Client: The target is a PIN domain-containing protein: MSNNVILDASALLVLLKNEPGADMIEPLLGRIIMSSISVSEVAASLLNSDMTLQECQEAILPFISTIVPFNEEQAFLAAELEKQIKDYDLSLADKACLALAQQMKLPLYTANKNWEKLQLEMIKIKLLLQ

The starting nanobody, numbered sequentially along its chain, is: QVQLVESGGGLVQAGGSLRLSCAASGSISSILWTGWYRQAPGKERELVAAIILSVDYTYYADSVKGRFTISRDNAKNTVYLQMNSLKPEDTAVYYCAAFDSLKLKFYWGQGTQVTVSS

Computed backbone of the complex, before any changes:
Amino acid sequence: MSNNVILDASALLVLLKNEPGADMIEPLLGRIIMSSISVSEVAASLLNSDMTLQECQEAILPFISTIVPFNEEQAFLAAELEKQIKDYDLSLADKACLALAQQMKLPLYTANKNWEKLQLEMIKIKLLLQ
Amino acid sequence: QVQLVESGGGLVQAGGSLRLSCAASGSISSILWTGWYRQAPGKERELVAAIILSVDYTYYADSVKGRFTISRDNAKNTVYLQMNSLKPEDTAVYYCAAFDSLKLKFYWGQGTQVTVSS
Repeated sequence: MSNNVILDASALLVLLKNEPGADMIEPLLGRIIMSSISVSEVAASLLNSDMTLQECQEAILPFISTIVPFNEEQAFLAAELEKQIKDYDLSLADKACLALAQQMKLPLYTANKNWEKLQLEMIKIKLLLQ
Repeated sequence: QVQLVESGGGLVQAGGSLRLSCAASGSISSILWTGWYRQAPGKERELVAAIILSVDYTYYADSVKGRFTISRDNAKNTVYLQMNSLKPEDTAVYYCAAFDSLKLKFYWGQGTQVTVSS
């Protein structure tokens, strides 16, 4: 079975900004999968810091082994998750990341503390320690 | 500000070797990683190799795996690219780049020409 992991946008930003929790991500380098929607969120954050789009790509892509397009199966998984998470005010991007983790049966790393409270049977969530 | 100075480029026959150096100076404490990029005429710039300075993680483009080695000398604030078994396809201007994690900014060197003749 794969030892790959999924990062949401918050987790990759912790690494790129060298914030507390980056040391949990460093051993995962070479095994990182991200939803294309999460990659878009990281890029948007970096563009707000006066980087060009090419520079954003150059900062992000070396750390990600696979970027997975948001597809039809993930769309329905994300909708199904709404029943379990509607009270947590999660964005579509959050749900896309969770759907990918469920689809691939891989652990998901996040810096979002509120995700610790999610009780999702099919998704293992790892909170970065800050 | 961070300043990057590349050296070591030149003309070499196919099968030969070169070692590129990238010396960093200035406010370098927040540099997360350093990498080598190359741009051949008419092509887009591509990442060749990178090293994360806090750990020993290295990245290599598929086209150079097994032939190129990135390394560092922290005492000299210098990153090296050892290029072995060079091919004409490796001909490009090679740029050193450093990513500053605090400022979320790249710094770029001036580039050094590598020409591999058949």

Consultant: All structures and effects on binding here are computed predictions, plausible but unmeasured.

Client: If we make Y57→F + L104→V + F106→L in the binder, do we lose affinity?

Consultant: Yes, predicted affinity falls. In CDR3, the shorter V104 keeps target S49 but loses K17 and L46, while L106 gives up target E58 and A59. Gains elsewhere, including F57 reaching target G30, apparently cannot compensate. The starting design remains the baseline.

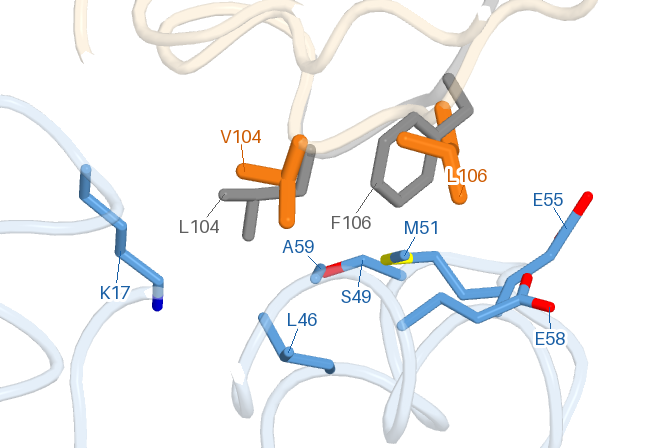
L104→V + F106→L, with old side chains gray, new ones orange, and target residues including K17, L46, S49 and E58 blue. Throughout, dashed lines are the polar contacts of just the one model drawn; some don't hold up in repeat predictions, and the text doesn't count them.

Client: How would binding shift if the binder took on W33→K?

Consultant: It is predicted to weaken. This CDR1 tryptophan rests against target E58 and F63. Lysine keeps F63 and hydrogen-bonds to the E58 backbone, but binder L47 leaves target P62. A flexible chain probably replaces the broad ring poorly.

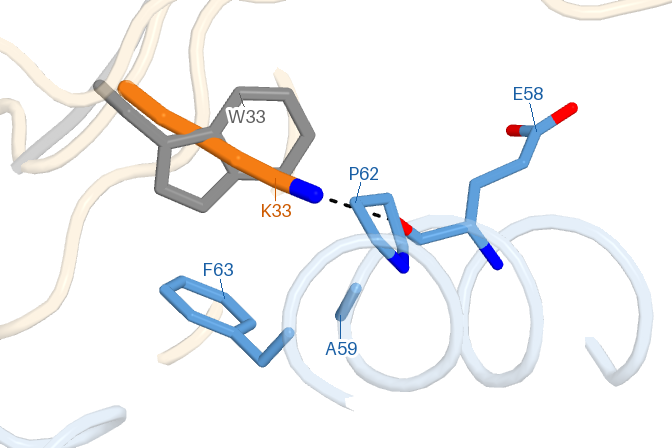
W33→K beside target E58, A59, P62 and F63.

Client: Is W33→L + I52→F + F99→Y + S101→Y bad news for binding?

Consultant: No, the prediction is good news, and this becomes the baseline. In a shifted pose, Y99 trades target M51 and A59 for L16 and F63 and hydrogen-bonds to the L16 backbone. Y101 adds target N18, F52 lies against target E26 and L29, and L33 hardly touches anything. In the binder's framework, R45 loses its salt bridge to target E58, while Y37 moves to target P62. No swap can be credited alone.

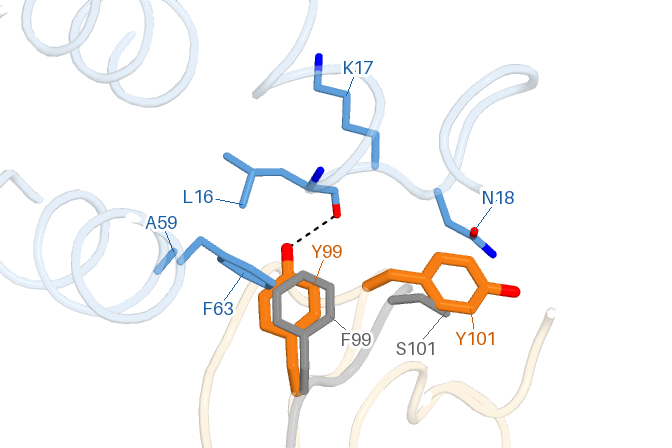
F99→Y + S101→Y near target L16, K17, N18 and F63, with the old binder laid onto the new pose.

Client: Real talk, is L32→K + F52→Y + L104→I + F106→Y bad news?

Consultant: Yes, modelled binding suffers. K32 forms a salt bridge and Y52 a hydrogen bond with target E26, but the pose moves. I104 loses target L16, K17 and M51, and Y106 leaves target P62 and F63. The lost packing may outweigh the polar gains.

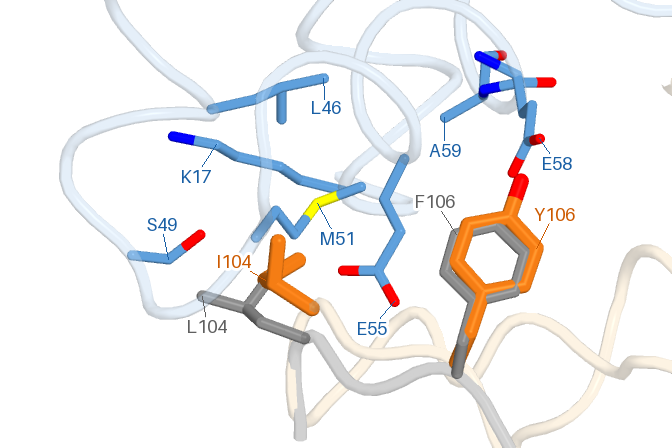
F106→Y + L104→I near target K17, S49, M51 and E55, with the old binder superimposed on the new pose.

Client: Estimate whether Y57→N improves, impairs or maintains binding.

Consultant: It improves predicted binding, so N57 joins the baseline. The CDR2 tyrosine lies against target E26 and P27 and bonds to the P27 backbone. Asparagine instead hydrogen-bonds to E26, suggesting that a compact amide suits this acidic spot.

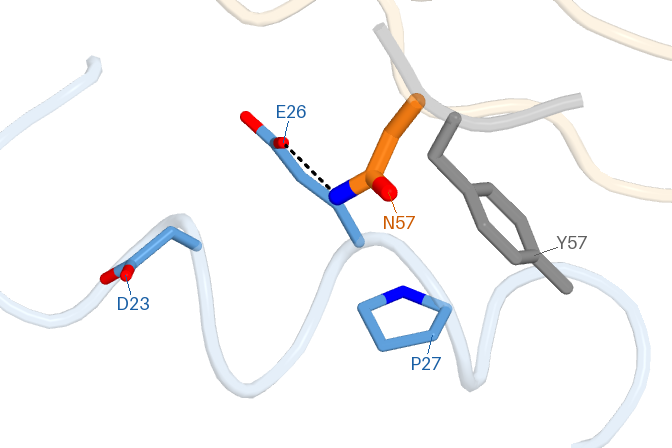
Y57→N beside target D23, E26 and P27.

Client: Does the F106→L variant bind more tightly or more loosely than the baseline?

Consultant: More loosely, by prediction. The ring spans target A59, P62 and F63, whereas leucine reaches only P62. Binder Y37 also loses its hydrogen bond to that proline's backbone, and binder W108 its contact there. This nonpolar helical patch seems to need the ring's breadth.

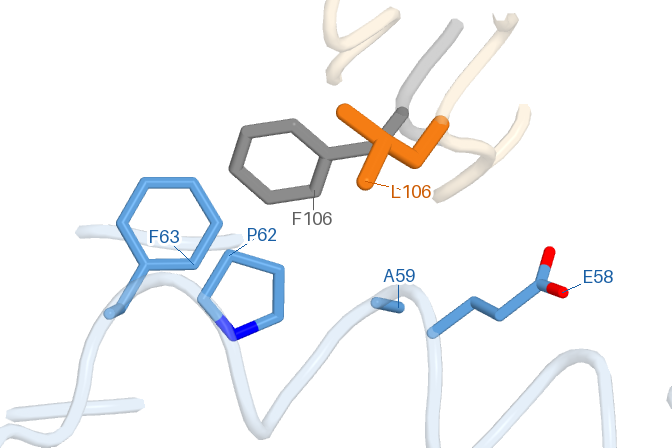
F106→L beside target E58, A59, P62 and F63.

Client: If we make Y99→S, do we lose affinity?

Consultant: Yes, computed affinity falls sharply. Serine still touches target F63 but loses both the packing and the backbone hydrogen bond at L16. It offers a hydroxyl too, but presumably lacks the reach that tyrosine's ring provides.

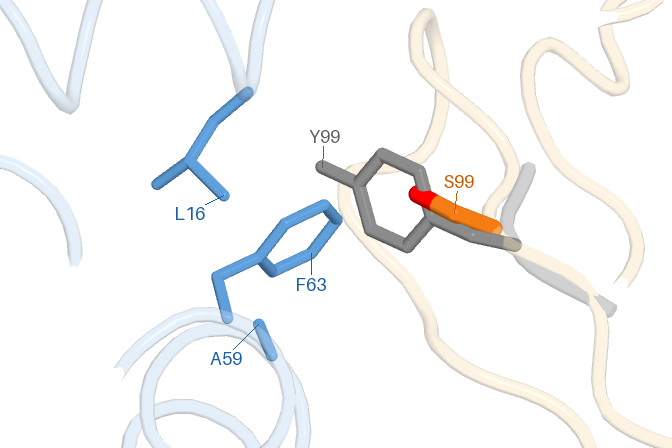
Y99→S beside target L16, A59 and F63.

Client: How would binding shift with F52→W?

Consultant: It is expected to weaken. Tryptophan keeps target E26 and L29, adds L15 and bonds to the E26 backbone, yet binder N57 loses its own bond to E26. The larger ring may gain contacts at its neighbor's expense.

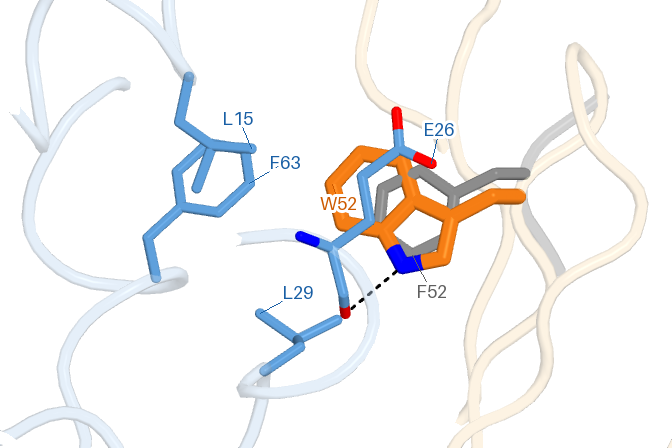
F52→W beside target L15, E26, L29 and F63.

Client: I would like to ask whether N57→K + Y99→W + L104→Y is bad news for binding.

Consultant: Yes, the prediction is very bad news. K57 only grazes target D23 and E26, forfeiting the hydrogen bond despite its complementary charge. W99 keeps the bond to target L16, Y104 trades L16 for target L46, and binder Y101 loses target K17. Crowding in CDR3 is possible, but this round cannot separate the causes.

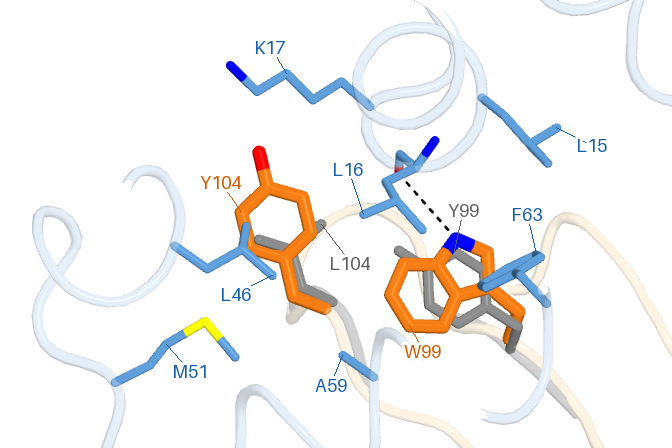
L104→Y + Y99→W among target L16, K17, L46, M51 and F63.

Client: Is Y99→F + Y101→S + F106→L bad news?

Consultant: Yes, modelled binding suffers badly. Lacking the hydroxyl, F99 still touches target L16 but cannot bond to its backbone. S101 loses target N18, and L106, already unfavorable alone, again loses target A59 and F63.

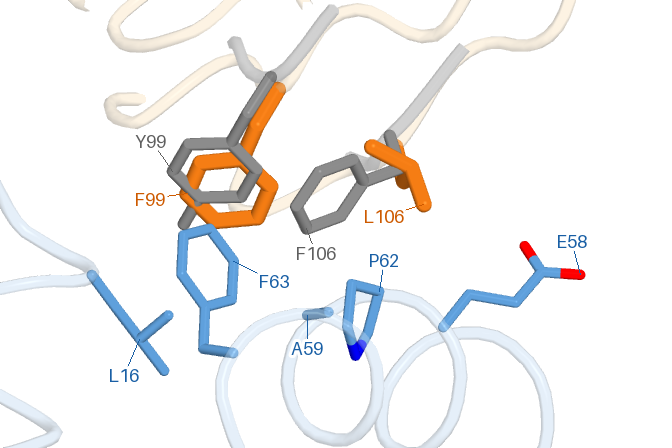
Y99→F + F106→L near target L16, A59, P62 and F63.

Client: Estimate whether Y99→D improves, impairs or maintains binding.

Consultant: It is expected to impair binding severely. Tyrosine sits against target L16 and F63, whereas the aspartate variant yields no reliable placement, so its contacts cannot be read. A short, negatively charged side chain is probably costly to bury between those nonpolar residues.

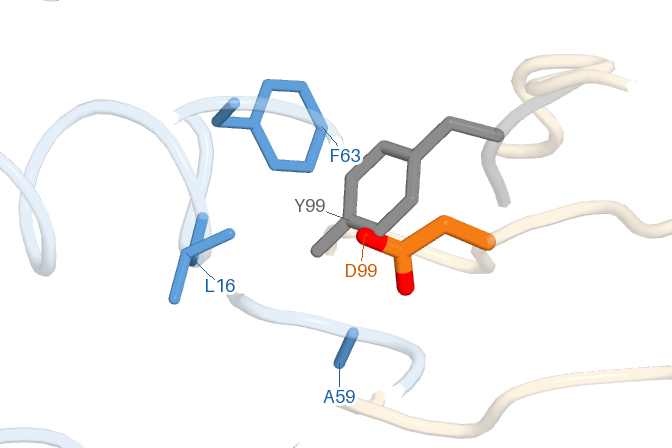
Y99→D beside target L16, A59 and F63.

Client: Does the L32→Y + Y59→V + L104→M variant bind more tightly or more loosely than the baseline?

Consultant: More tightly, by prediction, and all three swaps enter the baseline. Where L32 touches only target N18, Y32 also reaches L15 and hydrogen-bonds to E26. V59 keeps target L29 and exchanges G30 for P27. M104 exchanges target K17 for L46, keeping L16 and M51, a nonpolar cluster that plausibly suits flexible methionine. Binder F52 also gains target L15. The swaps' separate contributions are unknown.

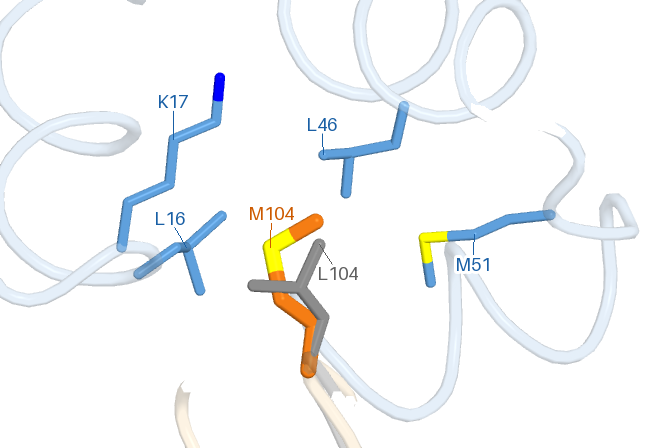
L104→M among target L16, K17, L46 and M51.

Client: If we make Y32→N + V59→Y + Y99→L + F106→M, do we lose affinity?

Consultant: Yes, predicted affinity drops steeply. The binder settles differently, with L99 finding no lasting contact and M106 moving to target M51 and E55. N32 bonds to the backbone of target L16 and K17 but gives up E26, and Y59 ends up on target P62 and F63. Binder R45 regains its original salt bridge to target E58, which apparently cannot replace the lost aromatic packing.

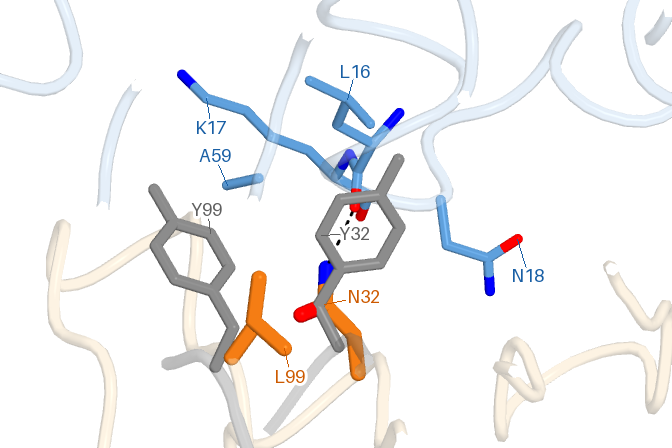
Y32→N + Y99→L near target L16, K17, N18 and A59, with the old binder overlaid on the new pose.

Client: How would binding shift if the binder took on Y32→L + F52→Y + Y99→F + Y101→S?

Consultant: It is predicted to weaken greatly. L32 loses the hydrogen bond to target E26, F99 loses the one to target L16, and S101 merely brushes the target's L16 to N18 stretch. The pose changes, and Y52 leaves target L15 and E26 despite its added hydroxyl. The three replaced tyrosines may together help fix the binder's orientation.

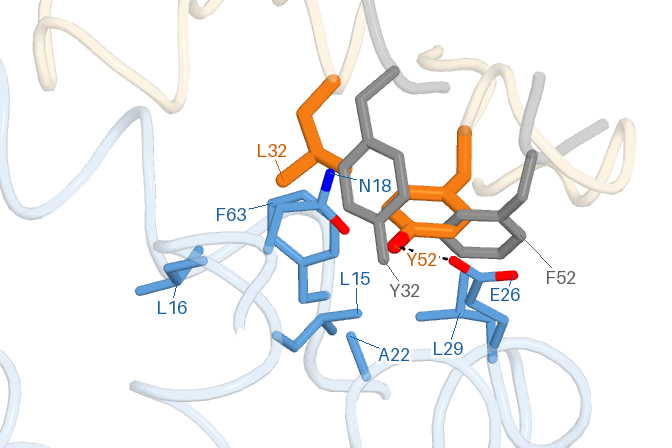
Y32→L + F52→Y near target L15, N18, E26, L29 and F63.

Client: I would like to ask whether L33→F + F52→M + F106→L is bad news for binding.

Consultant: Yes, computed binding is far weaker. F33 makes firmer contact with target F63, but M52 loses target L15, binder V59 slips off target L29, and L106 again holds only target P62. A new ring at 33 seems unable to offset removing those at 52 and 106.

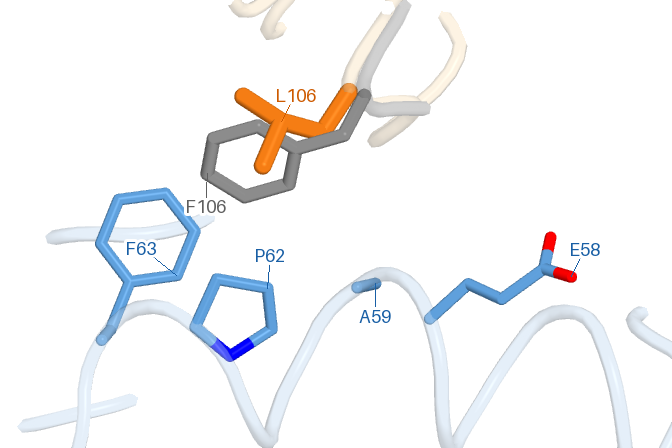
F106→L near target E58, A59, P62 and F63.

Client: Real talk, is F52→I + V59→S + Y101→N + F106→R bad news?

Consultant: Yes, modelled binding suffers heavily. I52 and S59 both lose target L29, and I52 loses target L15 too. N101 hydrogen-bonds to the backbone of target K17, and R106 to that of target E58 and A59 while still touching P62 and F63. These bonds probably fail to repay the lost packing and the cost of stripping water from polar groups.

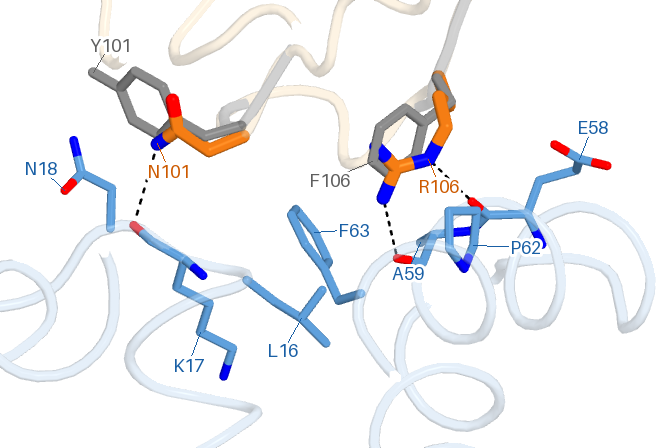
F106→R + Y101→N near target K17, N18, E58, A59, P62 and F63.

Client: Estimate whether Y32→V + N57→Q + Y99→G improves, impairs or maintains binding.

Consultant: It strongly impairs predicted binding. Neither V32 nor Q57 keeps a hydrogen bond to target E26, and G99, having no side chain, holds on to nothing. The binder reorients, its Y37 leaving target P62 and its L47 leaving target L29. Losing Y99 is a plausible cause given the single swaps there, though this round does not isolate it.

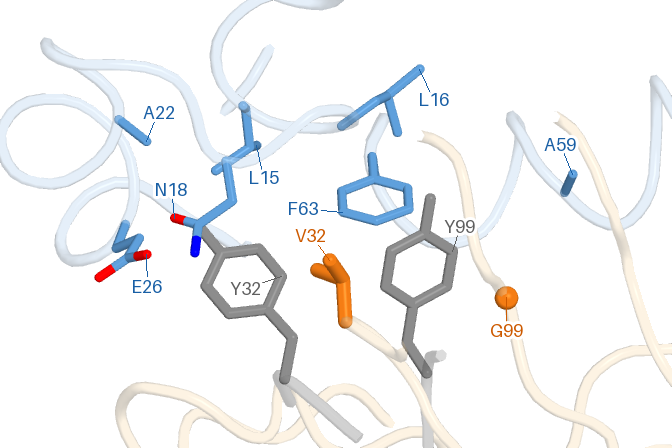
Y32→V + Y99→G near target L15, L16, N18, E26 and F63.

Client: Does the Y32→N + V59→Y + M104→L + F106→M variant bind more tightly or more loosely than the baseline?

Consultant: Far more loosely, according to the prediction. N32 only skims target N18, losing L15 and E26. Y59 trades target P27 for G30, L104 trades target L46 for K17, and M106 loses target A59. Binder Y99 is still present, so it apparently cannot carry the interface without the surrounding contacts.

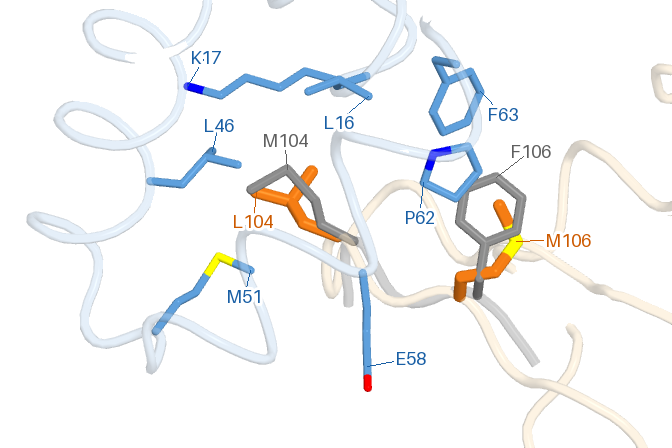
M104→L + F106→M near target L16, K17, L46, M51, P62 and F63.

Client: Which design comes out best overall?

Consultant: The current baseline, which combines L32→Y + W33→L + I52→F + Y57→N + Y59→V + F99→Y + S101→Y + L104→M. It is predicted to bind far better than the start, with a confidently modelled interface. Its sequence is: QVQLVESGGGLVQAGGSLRLSCAASGSISSIYLTGWYRQAPGKERELVAAIFLSVDNTVYADSVKGRFTISRDNAKNTVYLQMNSLKPEDTAVYYCAAYDYLKMKFYWGQGTQVTVSS

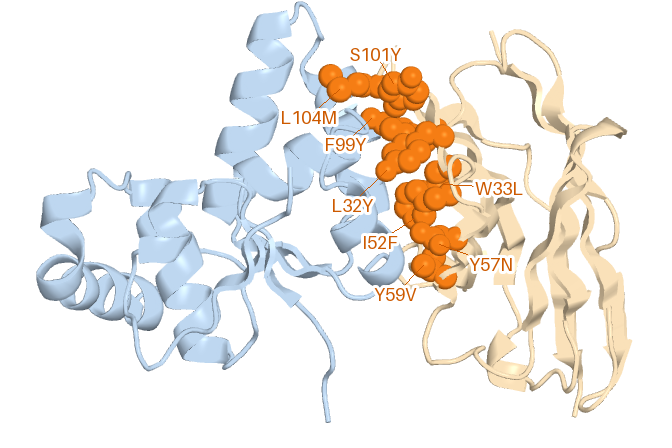
The whole final complex, with the target pale blue, the binder pale orange, and side chains that differ from the start as orange spheres.

Client: What does this target want from a binder?

Consultant: The predictions favor aromatic packing backed by a few well-placed hydrogen bonds. Single swaps give the clearest support to four binder positions. Tyrosine at 99 lies on target L16 and F63 and bonds to the L16 backbone. Phenylalanine at 106 covers target A59, P62 and F63. At 52, phenylalanine fares better than tryptophan beside target E26 and L29, and a compact asparagine at 57 bonds to E26.

Grouped swaps support, less directly, tyrosine at 32 for target L15, N18 and E26, tyrosine at 101 for target K17 and N18, valine at 59 for target P27 and L29, and methionine at 104 for target L16, L46 and M51. The binder's framework contributes too, with Y37 and W108 on target P62 and L47 on target L29.

The predictions disfavor a small or acidic residue at 99, leucine at 106, and removing several interface rings at once. They also caution against chasing extra hydrogen bonds or salt bridges at the expense of that packing.